The target is phosphoglycerate mutase from the Microgenomates group.

Target sequence: MKFYIFRHAETYFSKFDIHYGESVESAEIIPEGIPVTERLAKYLAGEDIDAYYTSPFKRCTQTAEIIEKITKMKFIKDARIGEEMINYGKETFNGVIDRVKDFLDQIKTKNFQRIAICSHGWPIAALVALITKGKAARNDFDDFPACGILIEIENGIVSKKDFN

Starting minibinder: MTEEDLSPHDKQLLPAVVSKLKSQMAELGLGGEEGRADRDRQAAELEKRFVAYVASGKAKNSDEIYAEMKKVINELLAPYRAQQ

Modelled complex:
């Protein structure tokens, strides 16, 4: 099974390193993120991907819509890969890991060979740790991809592509 | 000019600068219910300054708008920081 994992396209919050606050669910991508996402989508279209999953948060669904237009493949929304809500007092660190693991365990029961996932920083860090080493710890959350970076994982080997 | 007159692009930037103001007010202890009136008042003034600055035509891009809004935030919060 090969994974294609990436963040939503750039928002003003990610561009300027601003906490989403009340905009965590509603924040939208900026136009500068569109051509970056189109380049990523053209690459994914040639990868024979079996299934596409996205966070239901607006910035992820907007990113997914751009990719759907190019790949002609629909994204499946899944709340388990939604943004961390720890800084909103609604979730624990282990809660993020548990829902991401539950998502990943379900994906592994399907007969898929190639899976694309659009998500957010911390859920992506959890995905990468769980896929590569079977567990996630707090220090795994110190590093996650920037917008426009694709993480590929195959046979435990991580590689990155930059579409910026 | 009001927020409704902003371009779609500028409308996306305003919530981000408001969120930065509110985050900094929370760091000053004004993030809870007791600080709501202060946060709303300063957010309204920030929006007014944002709209006026964008309407002036001085900014070339979002980076320049954001740099100016950081200055405005510092001005608006100076009285609160002086009380620390």

All structures here are generated by a model, and all effects on binding are predicted from them rather than measured.

## Trial 1: Positions 15, 66 and 80

The binder takes three mutations: P to L at position 15, Y to F at position 66 and Y to P at position 80. Together they are expected to reduce affinity greatly.

The variant cannot be placed reliably on the target. Originally, binder Y66 in helix 3 rests against target F16 and I18, binder P15 in helix 1 only grazes the target, and binder Y80 makes no lasting contact. Losing the hydroxyl at 66 may matter, or proline at 80 may disrupt helix 3. The starting design remains the incumbent, the best so far.

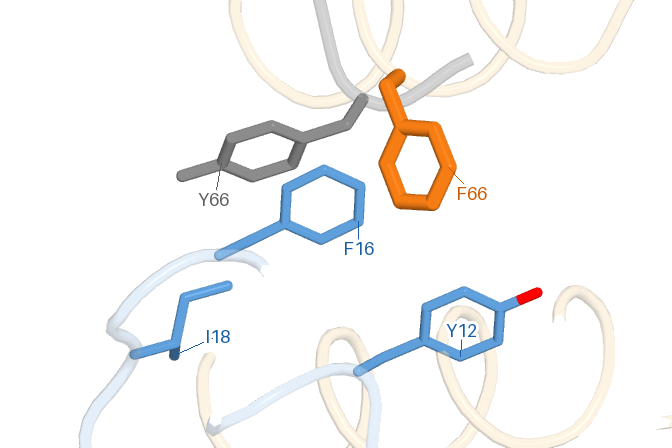
Y to F at position 66, overlaid on the earlier pose, with the old side chain gray, the new one orange and target Y12, F16 and I18 blue. These views use one predicted model apiece and draw its polar contacts as dashes; the text counts only contacts that most of the models share.

## Trial 2: Positions 9, 47 and 63

This trial combines H to N at position 9, E to K at position 47 and D to E at position 63. By the model, the variant is more likely to bind.

Binder E63 keeps the salt bridge to target K15 and adds packing against target K15 and F16, plausibly because glutamate reaches one carbon farther. Binder N9 still touches target P31 but lacks histidine's hydrogen bond and packing with target Y12. Position 47, in helix 2, has no consistent target contact either way. No mutation can be credited alone, and all three enter the new incumbent.

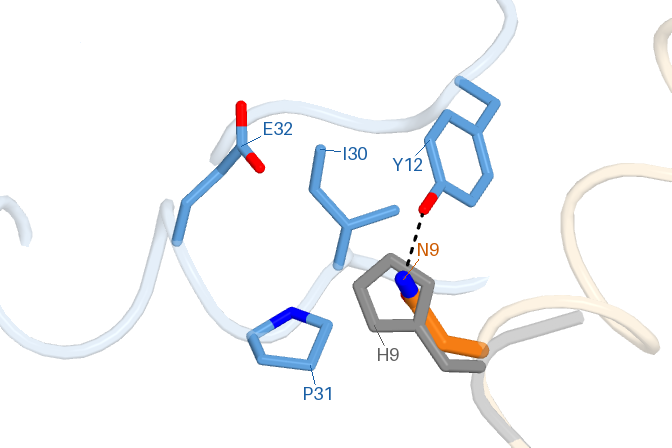
H to N at position 9, with target Y12, I30, P31 and E32.

## Trial 3: Positions 20 and 22

Helix 1 receives K to G at position 20 and K to R at position 22. A large drop in affinity is expected.

Binder K20 lies against target I18, a reminder that lysine offers a hydrocarbon stem as well as a charge. Glycine hardly reaches that residue and also tends to destabilize helices. Arginine at 22 preserves the positive charge, yet the salt bridge to target E22 disappears. Neither mutation is kept.

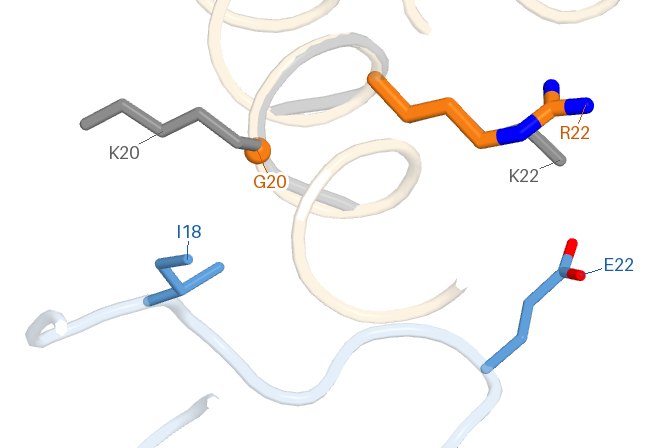
K to G at position 20 and K to R at position 22, with target I18 and E22.

## Trial 4: Positions 16 and 20

With A to W at position 16 and K to I at position 20, the design is far less likely to bind, by the model.

No dependable complex emerges. In the incumbent, the methyl group of binder A16 sits against target Y12 and F13, where tryptophan may be too bulky. The second mutation also replaces the lysine that meets target I18, so the cause is uncertain. The incumbent stands.

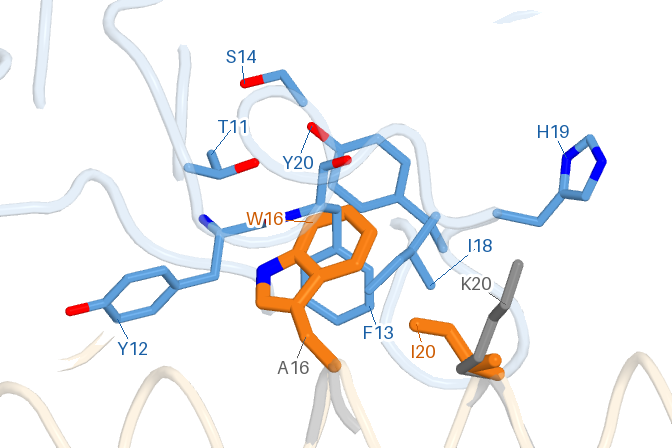
A to W at position 16 and K to I at position 20, overlaid on the earlier pose near target Y12, F13, I18 and H19.

## Trial 5: Positions 13, 16 and 63

The mutations are L to K at position 13, A to L at position 16 and E to D at position 63. They are expected to reduce affinity sharply, and are discarded.

The model is unsure where this variant sits. Binder L13 normally lies against target Y12 and F16, an aromatic surface likely to suit leucine better than a charged lysine. The added bulk at 16 and the shorter acid at 63 may compound the problem.

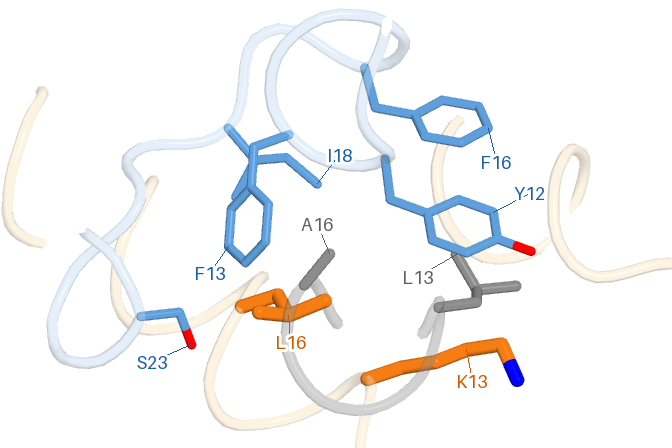
A to L at position 16 and L to K at position 13, with target Y12, F13, F16 and I18.

## Trial 6: Positions 16, 22 and 63

Next come A to M at position 16, K to H at position 22 and E to D at position 63. The model finds binding much less likely, so the incumbent stays.

Binder M16 retains contact with target Y12 and F13 and extends to target F16 and I18. However, binder Y66 loses target I18, perhaps displaced by methionine. The salt bridges to target E22 and K15 also vanish, leaving binder D63 against target F16 only. A wider contact at one position can come with a poorer interface overall.

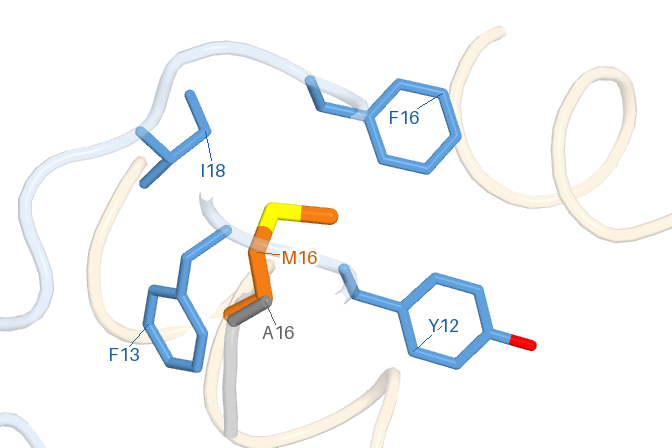
A to M at position 16, with target Y12, F13, F16 and I18.

## Trial 7: Positions 16 and 63

Pairing A to Q at position 16 with E to D at position 63 is expected to reduce affinity substantially.

There is no trustworthy pose to inspect. Glutamine would bring a longer, polar side chain to target Y12 and F13, while aspartate would shorten the reach toward target K15 and F16. Since the starting design forms an interface with aspartate at 63, glutamine is the likelier reason for the uncertain placement. Both mutations are dropped.

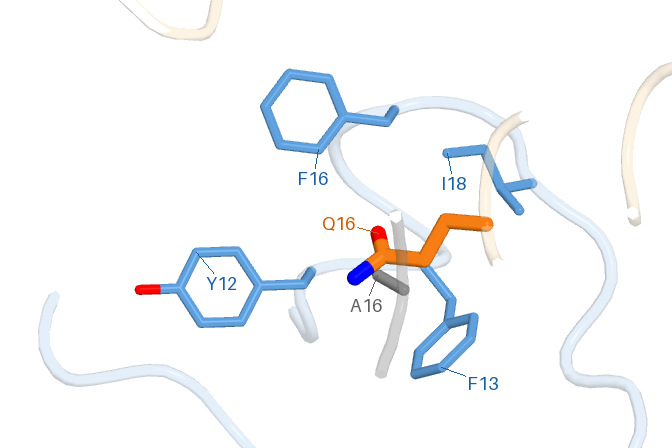
A to Q at position 16, with target Y12, F13, F16 and I18.

## Trial 8: Positions 12, 13 and 16

Helix 1 takes Q to M at position 12, L to I at position 13 and A to T at position 16. The result is much less likely to bind, according to the model, and is set aside.

All three original residues touch target Y12, and the variant finds no convincing placement. Isoleucine and threonine branch close to the backbone, which may weaken the helix or spoil its fit around that ring.

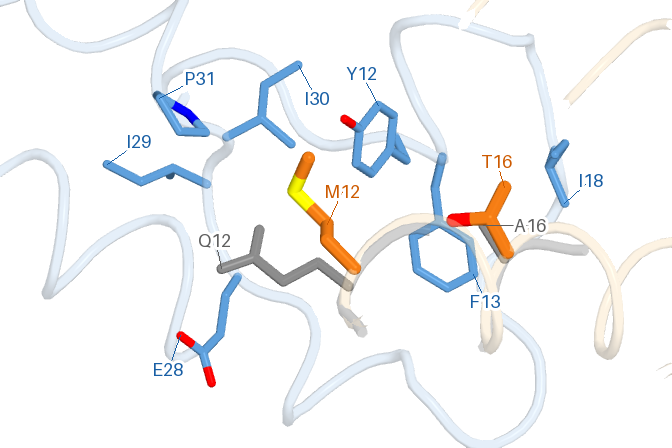
Q to M at position 12 and A to T at position 16, overlaid on the earlier pose near target Y12, F13, E28 and P31.

## Trial 9: Positions 13, 16 and 66

This trial introduces L to F at position 13, A to W at position 16 and Y to F at position 66. Affinity is expected to fall steeply.

In the incumbent, these positions together cover target Y12, F13, F16 and I18. Aromatic side chains might seem a natural match for that patch, but no reliable arrangement is found. Shape probably matters here as much as hydrophobicity. The incumbent is unchanged.

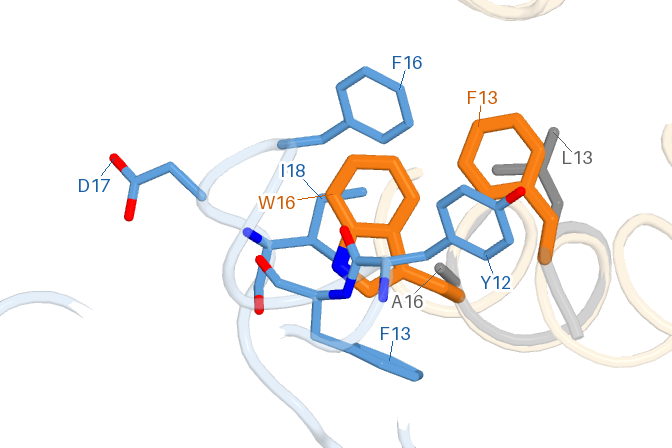
A to W at position 16 and L to F at position 13, overlaid on the earlier pose near target Y12, F13, F16 and I18.

## Trial 10: Positions 12, 13 and 19

The variant carries Q to I at position 12, L to W at position 13 and S to Y at position 19. By the model, it is far less likely to bind, and the incumbent holds.

Its new contacts are too uncertain to read. Beforehand, binder S19 forms a hydrogen bond with the backbone of target H19, and binder Q12 and L13 meet target Y12. Tyrosine holds its hydroxyl much farther out than serine, so it probably cannot make the same bond. Tryptophan may add crowding.

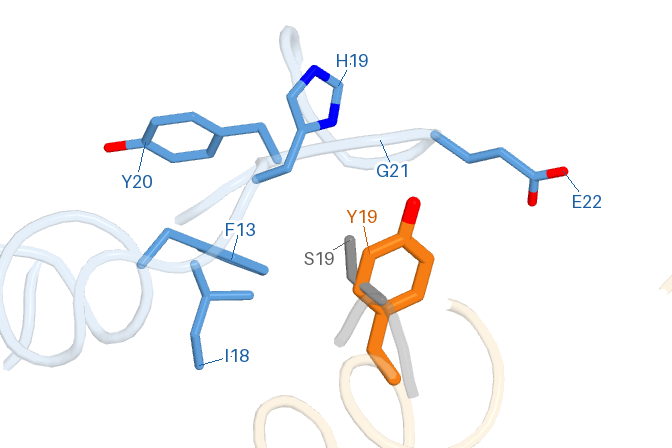
S to Y at position 19, with target F13, I18, H19 and E22.

## Trial 11: Positions 9, 16 and 63

Here the mutations are N to Y at position 9, A to I at position 16 and E to W at position 63. The set is expected to reduce affinity by a wide margin.

Each side chain grows, and the model settles on no clear binding mode. Tryptophan cannot replace the salt bridge to target K15, and isoleucine may crowd target Y12 and F13. The effect of tyrosine near target P31 cannot be separated out. None is carried forward.

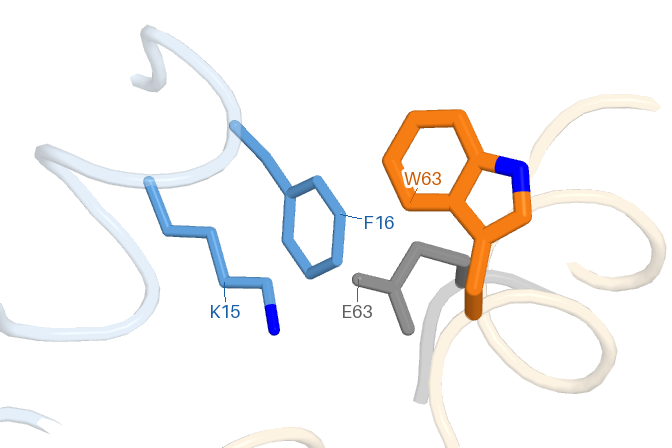
E to W at position 63, overlaid on the earlier pose near target K15 and F16.

## Trial 12: Positions 12 and 63

Changing Q to I at position 12 and E to I at position 63 makes binding much less likely in the model.

Binder Q12 leans on target Y12, and binder E63 on target K15 and F16. Isoleucine could in principle supply such packing, but the variant has no credible pose. Because binder A16 is untouched, the result suggests that the polarity or flexible shape of at least one replaced residue matters in its own right. The incumbent keeps both.

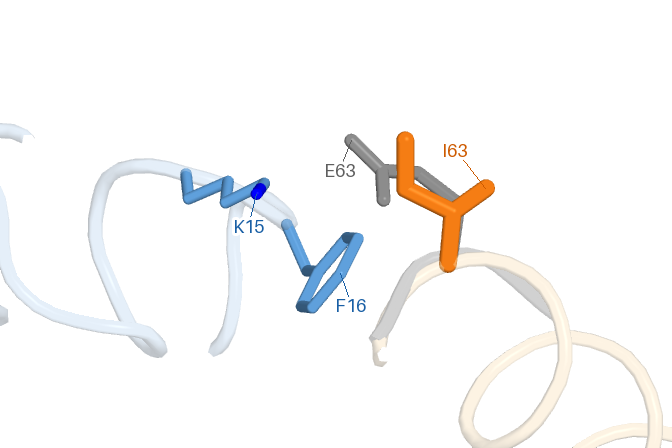
E to I at position 63, overlaid on the earlier pose near target K15 and F16.

## Trial 13: Positions 16, 62 and 63

The binder receives A to F at position 16, S to M at position 62 and E to L at position 63. Expected affinity is greatly reduced, and the incumbent remains.

Binder S62 and E63 normally hold target K15 through a hydrogen bond and a salt bridge. Their nonpolar replacements cannot reproduce this pairing, and phenylalanine may overfill the space beside target Y12 and F13. With the variant's placement unresolved, these reasons remain inferences.

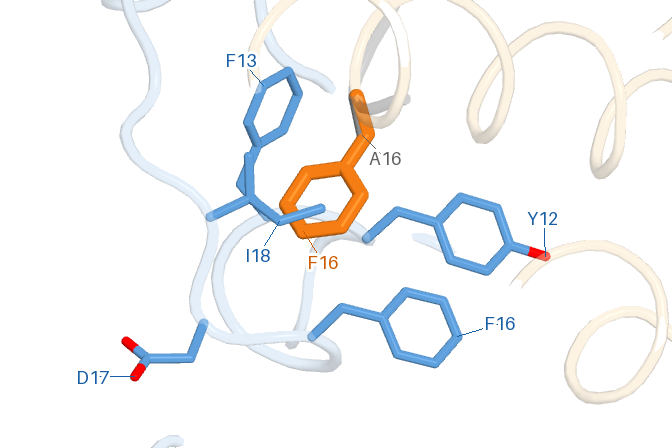
A to F at position 16, overlaid on the earlier pose near target Y12, F13, F16 and I18.

## Trial 14: Positions 9, 13 and 63

This trial tests N to W at position 9, L to M at position 13 and E to R at position 63. The model rates the variant far less likely to bind, so it is not adopted.

The packing partners persist: binder W9 meets target P31, binder M13 meets target Y12 and F16, and binder R63 meets target K15 and F16. What disappears is the salt bridge, since arginine puts a positive charge beside target K15. That reversal is a plausible cause, though it is not tested alone.

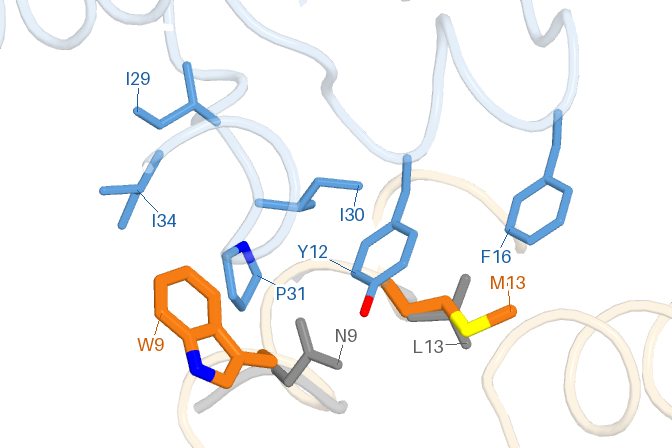
N to W at position 9 and L to M at position 13, with target Y12, F16 and P31.

## Trial 15: Positions 15, 16 and 63

Together, P to I at position 15, A to L at position 16 and E to D at position 63 are expected to reduce affinity markedly.

Binder I15, like proline, only skims the target. Binder L16 extends to target F16 and I18 while binder Y66 loses target I18, echoing trial 6. Binder Q12 gains target E28, but binder S19 trades its hydrogen bond to target H19 for packing on target F13. Binder D63 keeps only the salt bridge. Bulk at 16 may be shifting the surrounding contacts. The incumbent is retained.

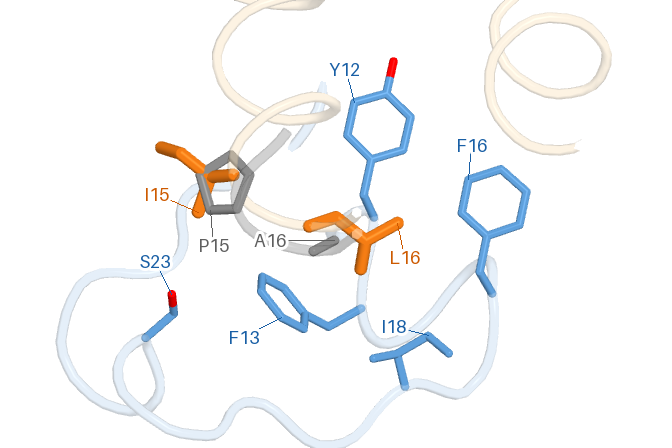
A to L at position 16 and P to I at position 15, with target Y12, F13, F16, I18 and S23.

## Trial 16: Positions 13, 62 and 63

The mutations are L to M at position 13, S to Y at position 62 and E to D at position 63. Binding becomes far less likely, by the model.

Binder M13 preserves the contacts with target Y12 and F16. Binder Y62 still touches target Y12 but makes no hydrogen bond to target K15, and binder D63 merely brushes target K15 and F16, without a salt bridge. Losing the polar hold on that lysine is a likely explanation. The variant is discarded.

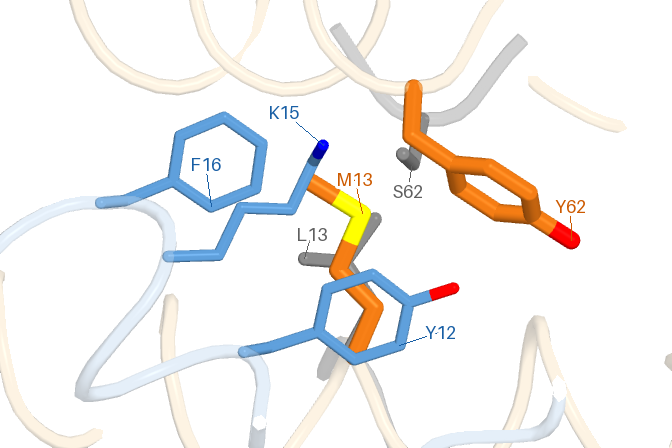
L to M at position 13 and S to Y at position 62, with target Y12, K15 and F16.

## Trial 17: Positions 16, 19 and 23

Helix 1 receives A to S at position 16, S to R at position 19 and S to A at position 23. A large reduction in affinity is expected, leaving the incumbent in place.

The complex cannot be modelled with confidence. Serine at 16 is small, but its hydroxyl may suit target Y12 and F13 poorly. Arginine removes the serine that bonds to the backbone of target H19, whereas binder S23 has only a glancing contact with that residue to lose.

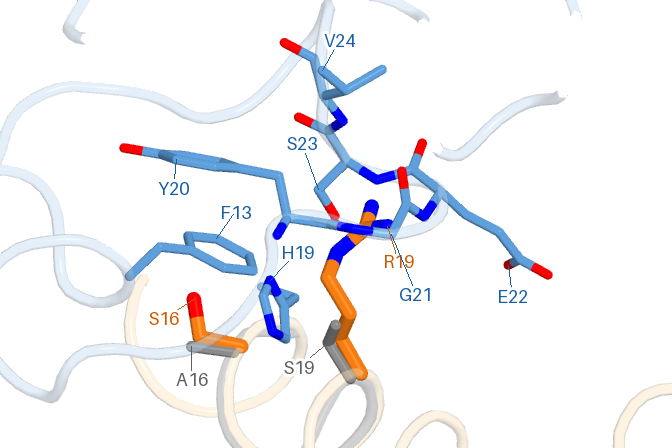
A to S at position 16 and S to R at position 19, overlaid on the earlier pose near target F13, H19 and E22.

## Trial 18: Positions 15 and 59

This trial pairs P to L at position 15 with A to G at position 59. The pair is expected to enhance affinity, and both mutations join the incumbent.

Direct contacts do not explain the gain: binder L15 only grazes target F13 and S23, as proline does, and loop position 59 still has no stable contact. Elsewhere, binder Q12 now packs against target E28 and hydrogen bonds to its backbone, while binder S62 gains target F16. Removing proline may relax helix 1, and glycine may let the loop adjust. Leucine at 15 also appears in trial 1, so the accompanying mutations evidently matter.

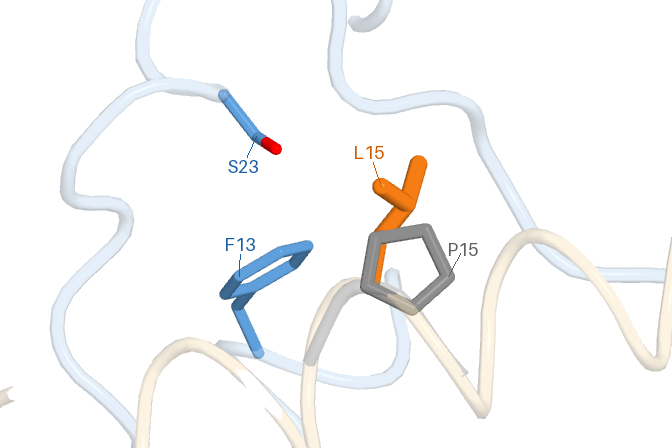
P to L at position 15, with target F13 and S23.

## The resulting design

The best design comes from trial 18 and also carries the mutations of trial 2. By the model, it is far more likely to bind than the start, and its interface is predicted with confidence.

Final sequence: MTEEDLSPNDKQLLLAVVSKLKSQMAELGLGGEEGRADRDRQAAELKKRFVAYVASGKGKNSEEIYAEMKKVINELLAPYRAQQ

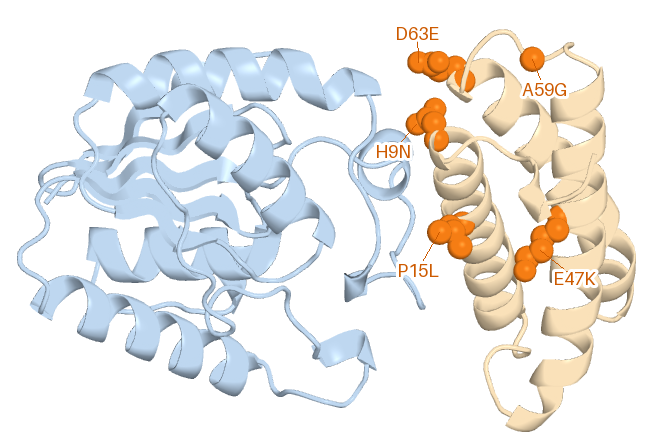
The whole final complex, with the target pale blue, the binder pale orange and the side chains that differ from the start as orange spheres.

## What this target wants from a binder

The predictions favor a closely fitted hydrophobic center over target Y12, F13, F16 and I18. The binder supplies it with leucine at 13, a small nonpolar alanine at 16, tyrosine at 66 and the stem of lysine at 20.

Around that center, they favor polar side chains of suitable length. Binder S62 and E63 hold target K15, although the glutamate also lies near the like charge of target E32. Binder K22 pairs with target E22, and binder Q12 and S19 bond to the backbone of target E28 and H19, respectively. In the final model, binder N9 touches target P31 and Y12 and hydrogen bonds to the latter.

The predictions argue against bulk or polarity at 16, large aromatics at 13 and 19, and mutations that give up either salt bridge. These are inferences, since every trial changes several residues at once. The favored combinations leave the center intact and make modest changes around it.